# Substitutions in a nanobody against a Trichinella Pol polyprotein

The target was the retrovirus-related Pol polyprotein from transposon TNT 1-94, from Trichinella.

Target sequence: MDFKLQVDKLESASNWSRWKRQIQLVLRHHAVLEVATGKKVAPMAPPAGSNAENLKKHEEALKAFEKEDTLAQLILVSSMNDANVELTATSKSSAEIWQKLTAMSY

Starting nanobody, numbered sequentially rather than by an antibody scheme: EVQLVESGGGLVQPGGSLTLSCAASGFTFRSAIMAWYRQAPGKKRELVAGISRSGSQAYMDSVKGRFTISRDNAKNSVYLQMNSLRAEDTAVYYCAALIYGRRLRIYWGQGTLVTVSS

Predicted starting complex, target first:
């Protein structure tokens, strides 16, 4: 698959709308848009006392989510200038980064 | 001070293999997301592969099945095994660390050149 979209870095409110459109296409192409926008969330921890099979299924689901979230974080952060990266400092997931950027620009 | 030092770049024939290494210092390595990016002449730097704090690997489609990212927390090192190399893989490869602290930052190494030439 040849995906060729190059995204200019997010600099300020002046290029926010163009950047947002472009980065959403990149995130969708890599199947991480739902994780990045918070529509897909980390699997909930299993109840206390869960058996080994359910704990393993949870671990596998969490790893799959973590893979998508890691990719989304790296795509987002590398498409932003350093100032915008620092403004998302308390974020620990791609969805938190996205939410904070959206709040700052509007 | 954060330092990322790449090594292992070089000239290789199409279909060949290389292993890139990145030695990290100046931060809590196990707490960082590590990644490899590359920049070909005249192009913007692009993500190649990432690895989470727990070792979950993610790859861009262009390298999936050919490249493997790994980390060794005991050696504060991240690696990129590159197999089935193609001319379009020619680029400067950069190690990157996404570090969570008082401020979120992404740090870059100086790069190592990979040339794939027939």

Every structure and outcome described here was predicted by computation, and none was measured.

## Step 1: Ser54→Arg, Ser56→Pro and Leu104→Gln

Predicted affinity rose with these substitutions, and the variant became the parent sequence for the next step. In CDR2, Ser54 had hydrogen-bonded to target Glu66, whereas the longer, positive arginine formed salt bridges with target Glu59 and Glu66. Pro56 kept the serine's contact with target Lys67 and added Lys63.

In CDR3, Gln104 gave up the leucine's contacts with target Val85 and Ala89, and binder Arg105 lost its salt bridge to target Glu86. The CDR2 gains may have outweighed these losses.

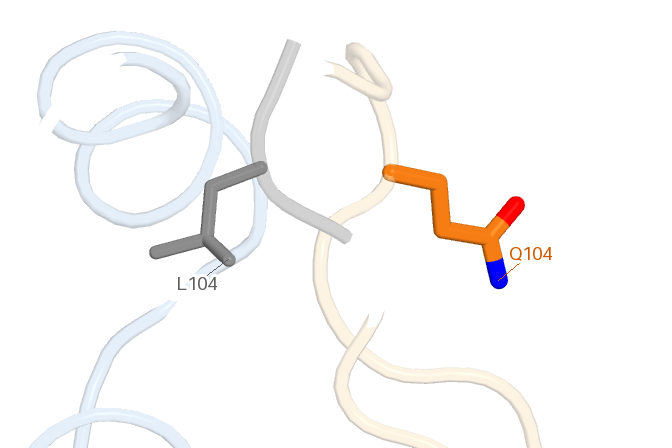
Leu104→Gln, with the old binder laid onto the new pose, the old side chain gray and the new orange; target residues, otherwise blue, are too distant to be drawn. Dashes in these pictures mark polar contacts in a single prediction; the description keeps to bonds found in a majority of the models.

## Step 2: Pro56→Asp, Arg105→Tyr and Ile106→Val

This variant scored below the parent sequence and was dropped. Asp56 gained a salt bridge to target Lys63, and Val106 touched target Val85 as well as Val77. Tyr105 still hydrogen-bonded to target Gln73 and lay against Ala89 and Ile97, but lacked the arginine's bond to the backbone of target Ser91. Binder Arg103 also lost a salt bridge to target Glu86, so disturbed polar contacts in CDR3 were a plausible cost.

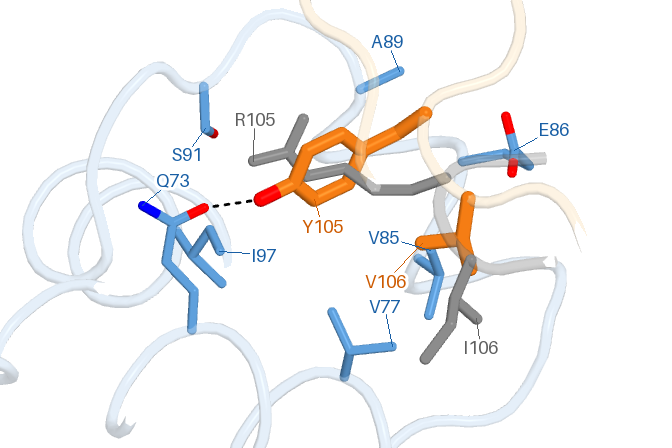
Arg105→Tyr and Ile106→Val, with target Gln73, Val77, Val85, Glu86, Ala89, Ser91 and Ile97.

## Step 3: Ile33→Ser, Ser52→His and Arg105→Met

The model made this combination less likely to bind, so the parent sequence stayed. In CDR1, Ile33 had rested on target Thr70 and Leu74, and the small, polar serine held neither. His52 added target Glu66 to the existing Thr70 contact. Met105 found nonpolar partners in target Ala89 and Ile97, but could not donate the arginine's hydrogen bonds to Gln73 and Ser91.

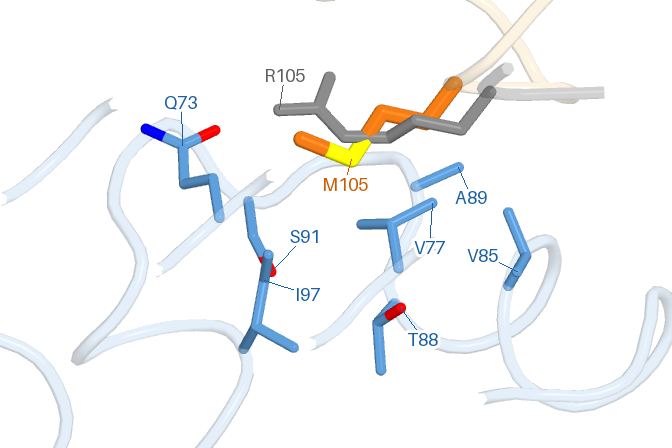
Arg105→Met, with target residues including Gln73, Ala89, Ser91 and Ile97.

## Step 4: Arg54→Tyr and Ala58→Tyr

Predicted affinity fell sharply with these CDR2 tyrosines, and neither was kept. Tyr54 stayed against target Glu66 without the arginine's salt bridges, while Tyr58 touched target Leu71 as alanine had. In the binder framework, Met60 and Asp61 lost their respective contacts with target His30 and His29. The added bulk may have shifted that edge of the interface.

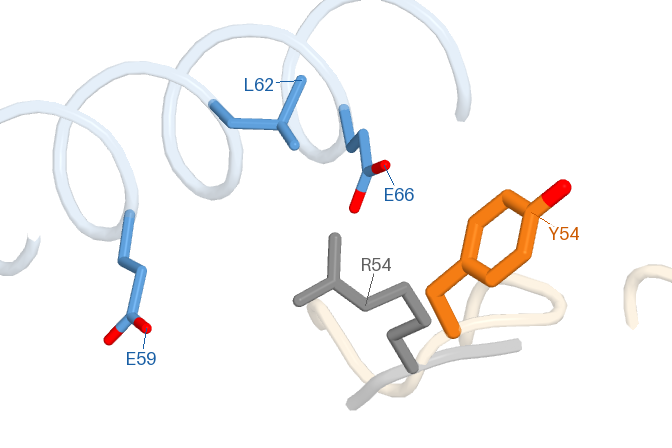
Arg54→Tyr beside target Glu59, Leu62 and Glu66.

## Step 5: Pro56→Ala and Ile106→Leu

This pair was expected to give a stronger binder, and both substitutions were carried forward. Ala56 sat against target Glu66 and Lys67, where proline had met Lys63 and Lys67. Leu106 retained target Val77 and also reached Ser78, perhaps because branching farther from the backbone suited that helix surface. Elsewhere, binder Ala58 picked up target Lys67, and binder Arg105 formed a salt bridge with target Asp82.

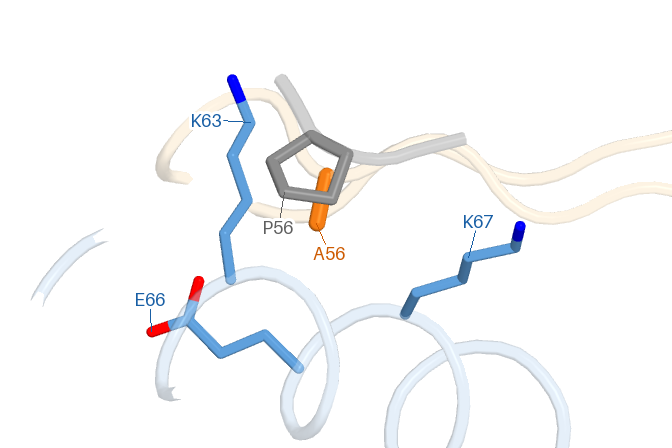
Pro56→Ala beside target Lys63, Glu66 and Lys67.

## Step 6: Arg53→Pro and Gln104→Lys

The variant scored above the parent sequence and replaced it. The substituted residues' own contacts did not explain why. Arg53 had only grazed target Lys92 and Pro53 had no steady partner, while Lys104 exchanged the glutamine's contact with target Ala89 for a marginal one with Val85.

The benefit may have been indirect, through loop shape. Binder Leu98 gained target Gln73 and Leu74, and binder Tyr100 gained target Thr90, although Arg105 lost its salt bridge to target Asp82.

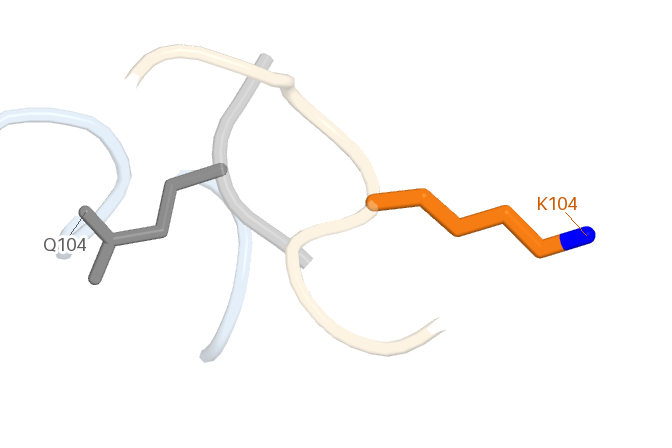
Gln104→Lys, with the old binder laid onto the new pose and no target residue near enough to draw.

## Step 7: Gly101→Ile and Arg105→Trp

These substitutions lowered predicted affinity and were discarded. Gly101 had made a backbone-to-backbone hydrogen bond with target Ala89, which disappeared with isoleucine. Trp105 spread across target Val77, Val85, Thr88, Ala89, Ser91 and Ile97, but lacked the arginine's bonds to the Thr88 and Ser91 backbone. Broader packing apparently did not make up for the lost hydrogen bonds to this target loop.

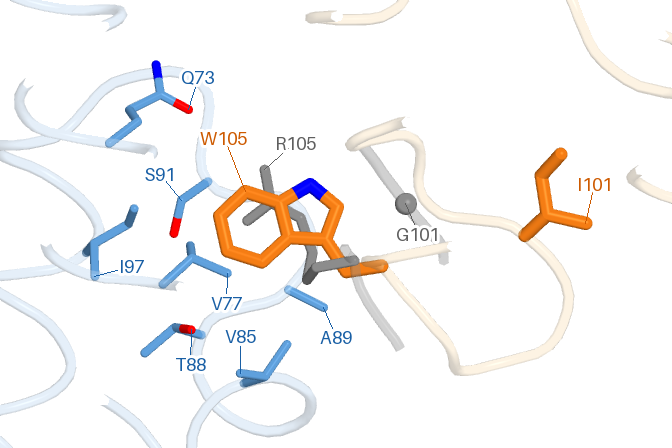
Arg105→Trp and Gly101→Ile, with target residues including Val85, Thr88, Ala89 and Ser91.

## Step 8: Leu98→Val, Lys104→Ala and Arg105→Leu

A much weaker binder was predicted, leaving the parent sequence in place. Leu98 had covered target Gln73, Leu74 and Val77, whereas the shorter valine only brushed Gln73 and Leu74. Leu105 made nonpolar contacts with target Val77, Val85 and Ala89 but no hydrogen bonds. Ala104 was as peripheral as the lysine, so the losses at binder positions 98 and 105 seemed the likelier causes.

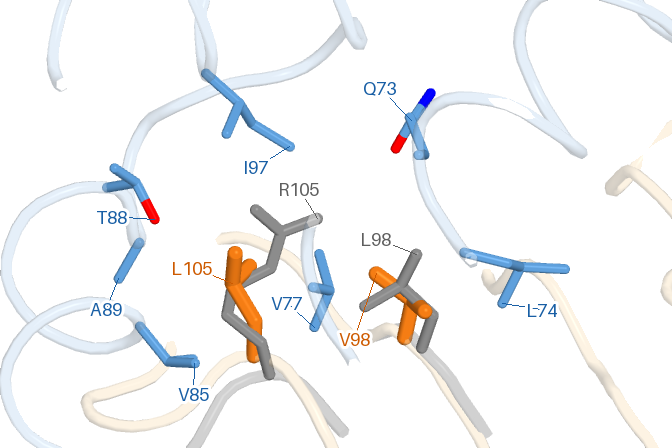
Arg105→Leu and Leu98→Val, with target residues including Gln73, Leu74, Val77, Val85 and Ala89.

## Step 9: Ile51→Thr, Arg54→Gly and Gly101→Asn

Predicted affinity was about level, and the parent sequence was retained. Thr51, like isoleucine, scarcely reached target Thr70, and Asn101 preserved the backbone bond to target Ala89. Gly54 lost the salt bridge to target Glu66 but hydrogen-bonded through its backbone to target Lys63. This suggested that the salt bridge was replaceable and that binder position 101 did not require glycine.

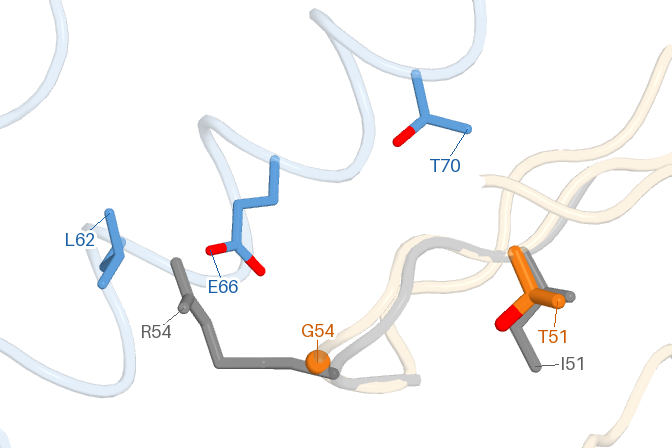
Arg54→Gly and Ile51→Thr, with target Leu62, Glu66 and Thr70.

## Step 10: Arg102→Gln and Lys104→Leu

By the model, this variant was less likely to bind, and it was set aside. Gln102 remained at the fringe of target Ala89. Leu104, unlike lysine, settled against target Val77, Thr88, Ala89 and Ile97. Meanwhile, binder Leu98 lost target Gln73 and Leu74, and binder Arg103 lost target Glu86. Burying the leucine may have pulled the rest of CDR3 out of position.

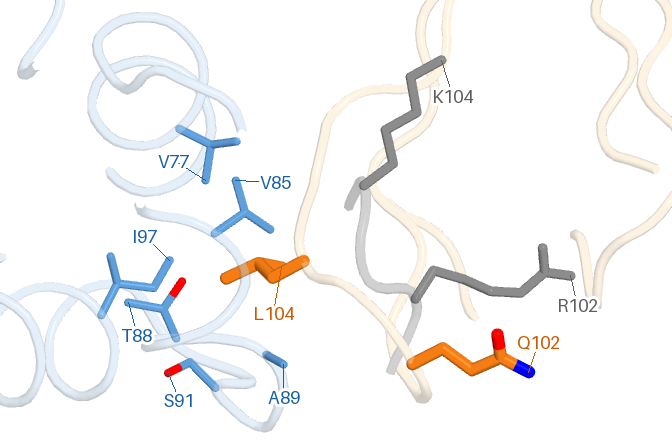
Lys104→Leu and Arg102→Gln, with the old binder laid onto the new pose, near target Val77, Thr88, Ala89 and Ile97.

## Step 11: Leu98→Ile and Arg103→Gly

The pair scored below the parent sequence and was not adopted. Ile98 met the same target residues as leucine, but Gly103 had no side chain to lay against target Glu86. Binder Arg105 lost target Ala89 and binder Leu106 lost target Ser78, although new contacts appeared outside CDR3. Glycine may have loosened the loop while removing a positive charge beside an acidic residue.

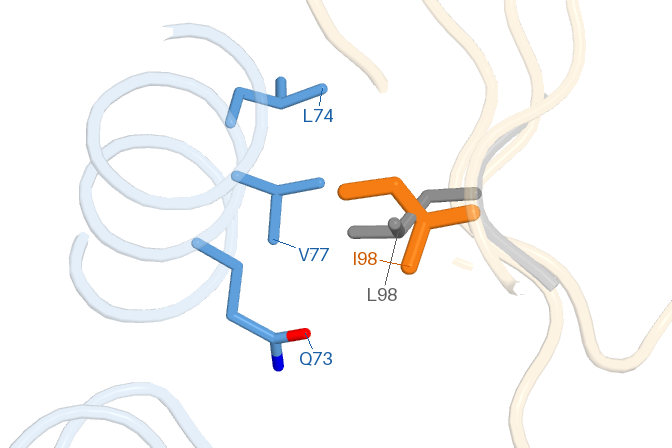
Leu98→Ile against target Gln73, Leu74 and Val77.

## Step 12: Ala58→Trp and Tyr100→Asp

Predicted affinity fell, so neither substitution went forward. Trp58 made fuller contact with target Lys67 and Leu71 than alanine had. The Tyr100 ring had lain along target Thr90, Ser91 and Lys92, and the short aspartate held none of them, despite the lysine's opposite charge. The binder framework also lost ground: Tyr37 let go of target Ser78 and the Leu74 backbone, and Lys44 of target Asp8.

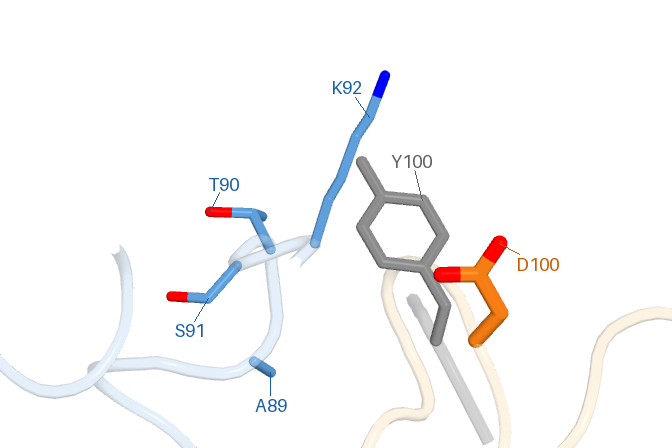
Tyr100→Asp beside target Ala89, Thr90, Ser91 and Lys92.

## Step 13: Ile33→Ser and Arg105→Met

This variant scored far below the parent sequence and was dropped. Ile33 had spanned target Thr70, Gln73 and Leu74, while serine merely skimmed Thr70. Met105 kept target Val85 and Ala89 but lost the hydrogen bonds to the Thr88 and Ser91 backbone. Loosening the hold on both the helix and the loop probably accounted for the large drop.

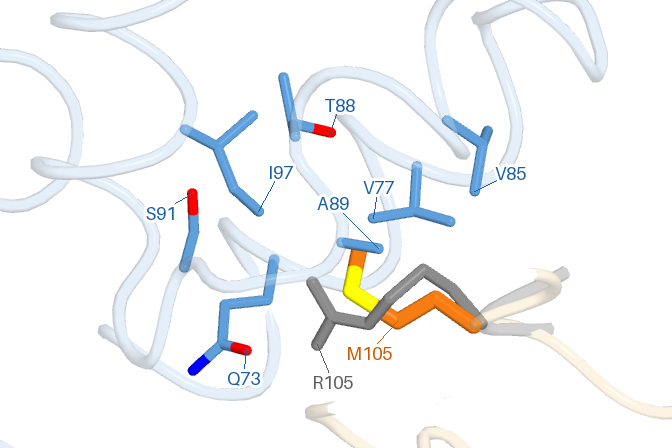
Arg105→Met, with target residues including Val85, Thr88, Ala89 and Ser91.

## Step 14: Ile33→Gly and Arg103→Asn

The result was expected to be a much weaker binder, and the parent sequence stood. Gly33 left only a faint contact with target Thr70, and binder Leu98 lost target Val77. Asn103 still touched target Glu86, though without a complementary charge. Since binder Arg105 was unchanged here, the result strengthened the case for hydrophobic bulk at position 33 without isolating it.

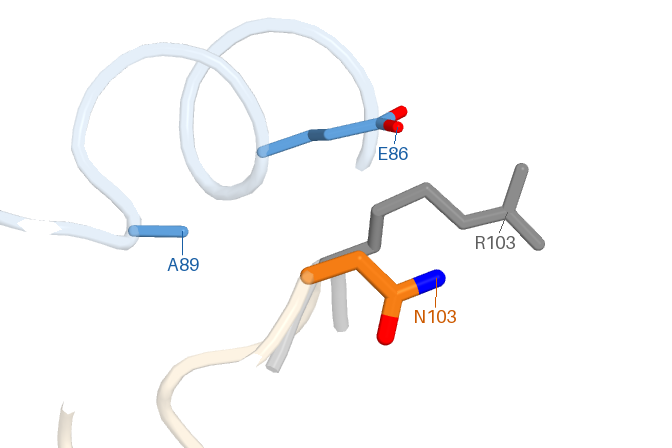
Arg103→Asn beside target Glu86 and Ala89.

## Step 15: Arg54→His and Arg105→Met

Modelled affinity declined with this pair, which was not kept. His54 replaced the salt bridge to target Glu66 with a hydrogen bond. Met105 held only target Val85, again without bonds to the loop backbone. Binder Leu98 also lost target Leu74 and binder Tyr100 lost target Thr90, suggesting that Arg105 had helped seat its CDR3 neighbours.

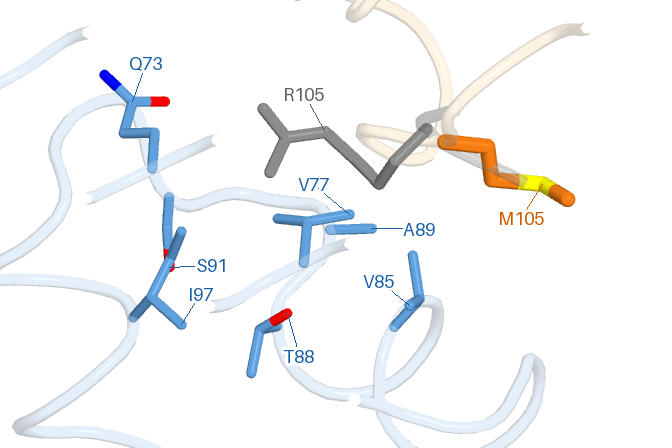
Arg105→Met, with target residues including Val77, Val85, Thr88 and Ser91.

## Step 16: Arg54→Lys and Gly55→Ala

This variant scored about the same as the parent sequence and did not replace it. Lysine supplied the same positive charge as arginine and preserved the salt bridge to target Glu66. Ala55, like glycine, hardly touched target Lys63, so the interface was essentially unchanged.

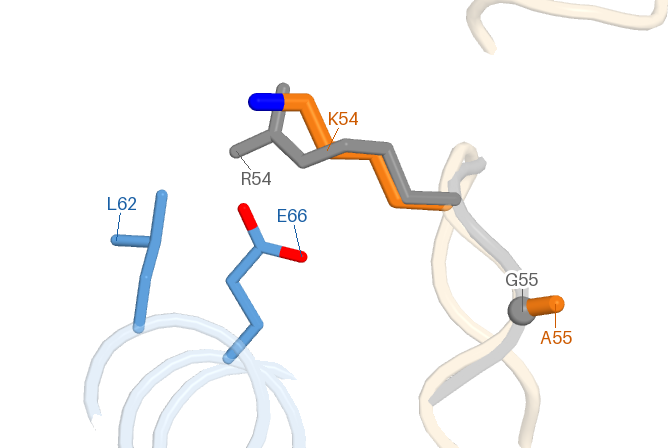
Arg54→Lys and Gly55→Ala, with target Leu62 and Glu66.

## Step 17: Arg54→Lys and Leu106→Tyr

A weaker binder was predicted, and the parent sequence was kept. Lys54 again paired with target Glu66, and Tyr106 met target Val77 and Ser78 as leucine had. However, binder Leu98 lost target Gln73 and Leu74. Because Lys54 had been tolerated in step 16, suspicion fell on the tyrosine, whose larger ring may have displaced the neighbouring packing.

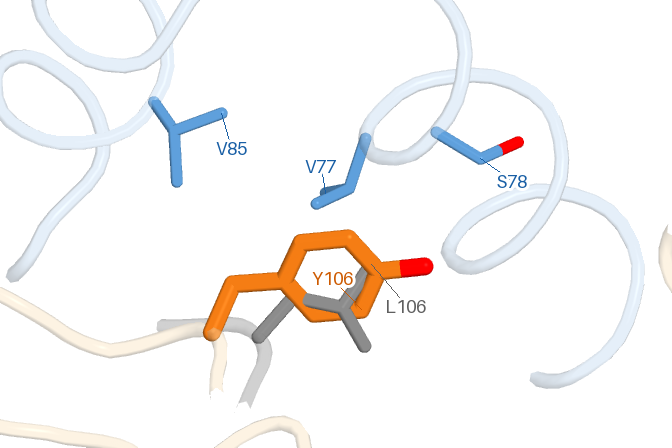
Leu106→Tyr beside target Val77, Ser78 and Val85.

## Step 18: Tyr100→His, Arg102→Gly and Arg105→His

These substitutions made binding less likely in the model and were discarded. The smaller His100 ring retained target Lys92 but not Thr90 or Ser91, and binder position 102 stayed marginal. His105 hydrogen-bonded to the backbone of target Thr88 but not Ser91, so it only partly imitated arginine. Binder Ile33, Leu98 and Arg103 lost contacts too.

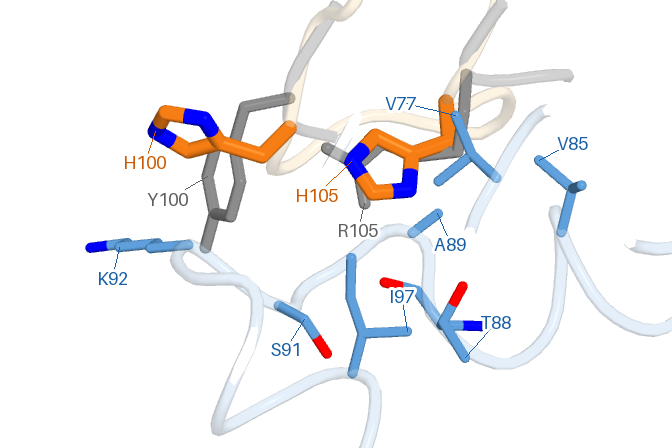
Arg105→His and Tyr100→His, with target residues including Thr88, Ala89, Ser91 and Lys92.

## Step 19: Arg54→Lys and Arg105→Ile

Predicted affinity fell steeply, and the variant was rejected. Lys54 maintained the salt bridge to target Glu66. Ile105 touched target Val85 and Ala89, but its side chain could not bond to the loop backbone, and binder Leu98 and Tyr100 lost target Leu74 and Thr90, respectively. Given the earlier tolerance of Lys54, this was the clearest indication that Arg105 mattered.

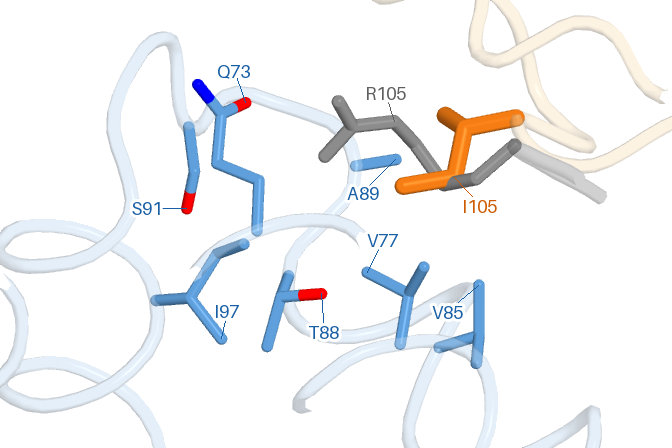
Arg105→Ile, with target residues including Val85, Thr88, Ala89 and Ser91.

## The final design and what the predictions favored

The best design was the parent sequence established in step 6, which scored far above the starting nanobody. It carried Arg53→Pro, Ser54→Arg, Ser56→Ala, Leu104→Lys and Ile106→Leu.

Final sequence: EVQLVESGGGLVQPGGSLTLSCAASGFTFRSAIMAWYRQAPGKKRELVAGISPRGAQAYMDSVKGRFTISRDNAKNSVYLQMNSLRAEDTAVYYCAALIYGRRKRLYWGQGTLVTVSS

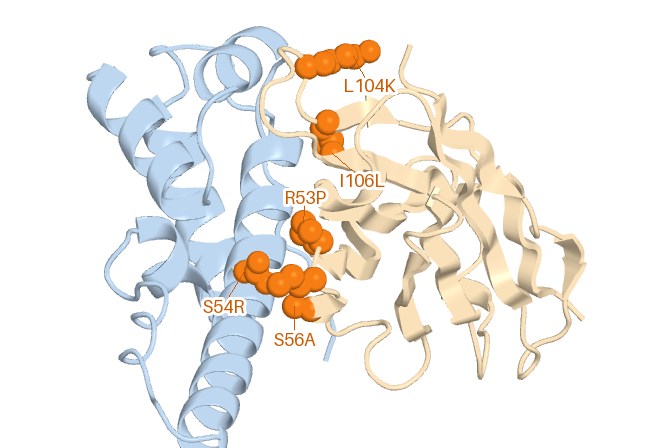
The final complex, with the target pale blue, the binder pale orange and side chains that differ from the start as orange spheres.

Against the target helix from Thr70 to Ser78, the predictions favored medium-sized aliphatic side chains: binder Ile33, Leu98 and Leu106, supported by Ala35 and Leu47. The binder framework added polar contacts, from Tyr37 to target Ser78 and the Leu74 backbone, Lys44 to target Asp8, and Asp61 to target His29.

At the target loop from Ala89 to Lys92 and the helix end before it, they favored binder Arg105 as a long hydrogen-bond donor, the Tyr100 ring, a backbone bond from position 101, and Arg103 beside target Glu86. Every variant lacking Arg105 scored lower, although each also carried other substitutions.

CDR2 seemed more permissive. Arginine or lysine at binder position 54 suited target Glu66, glycine was tolerated there in one combination, and the best design had alanine at 56 and 58. The predictions argued against combinations that shrank binder positions 33, 98 or 100, put aromatic rings at 58 or 106, or buried leucine at 104. Most consistently, they disfavored trading the hydrogen bonds of Arg105 for hydrophobic contact.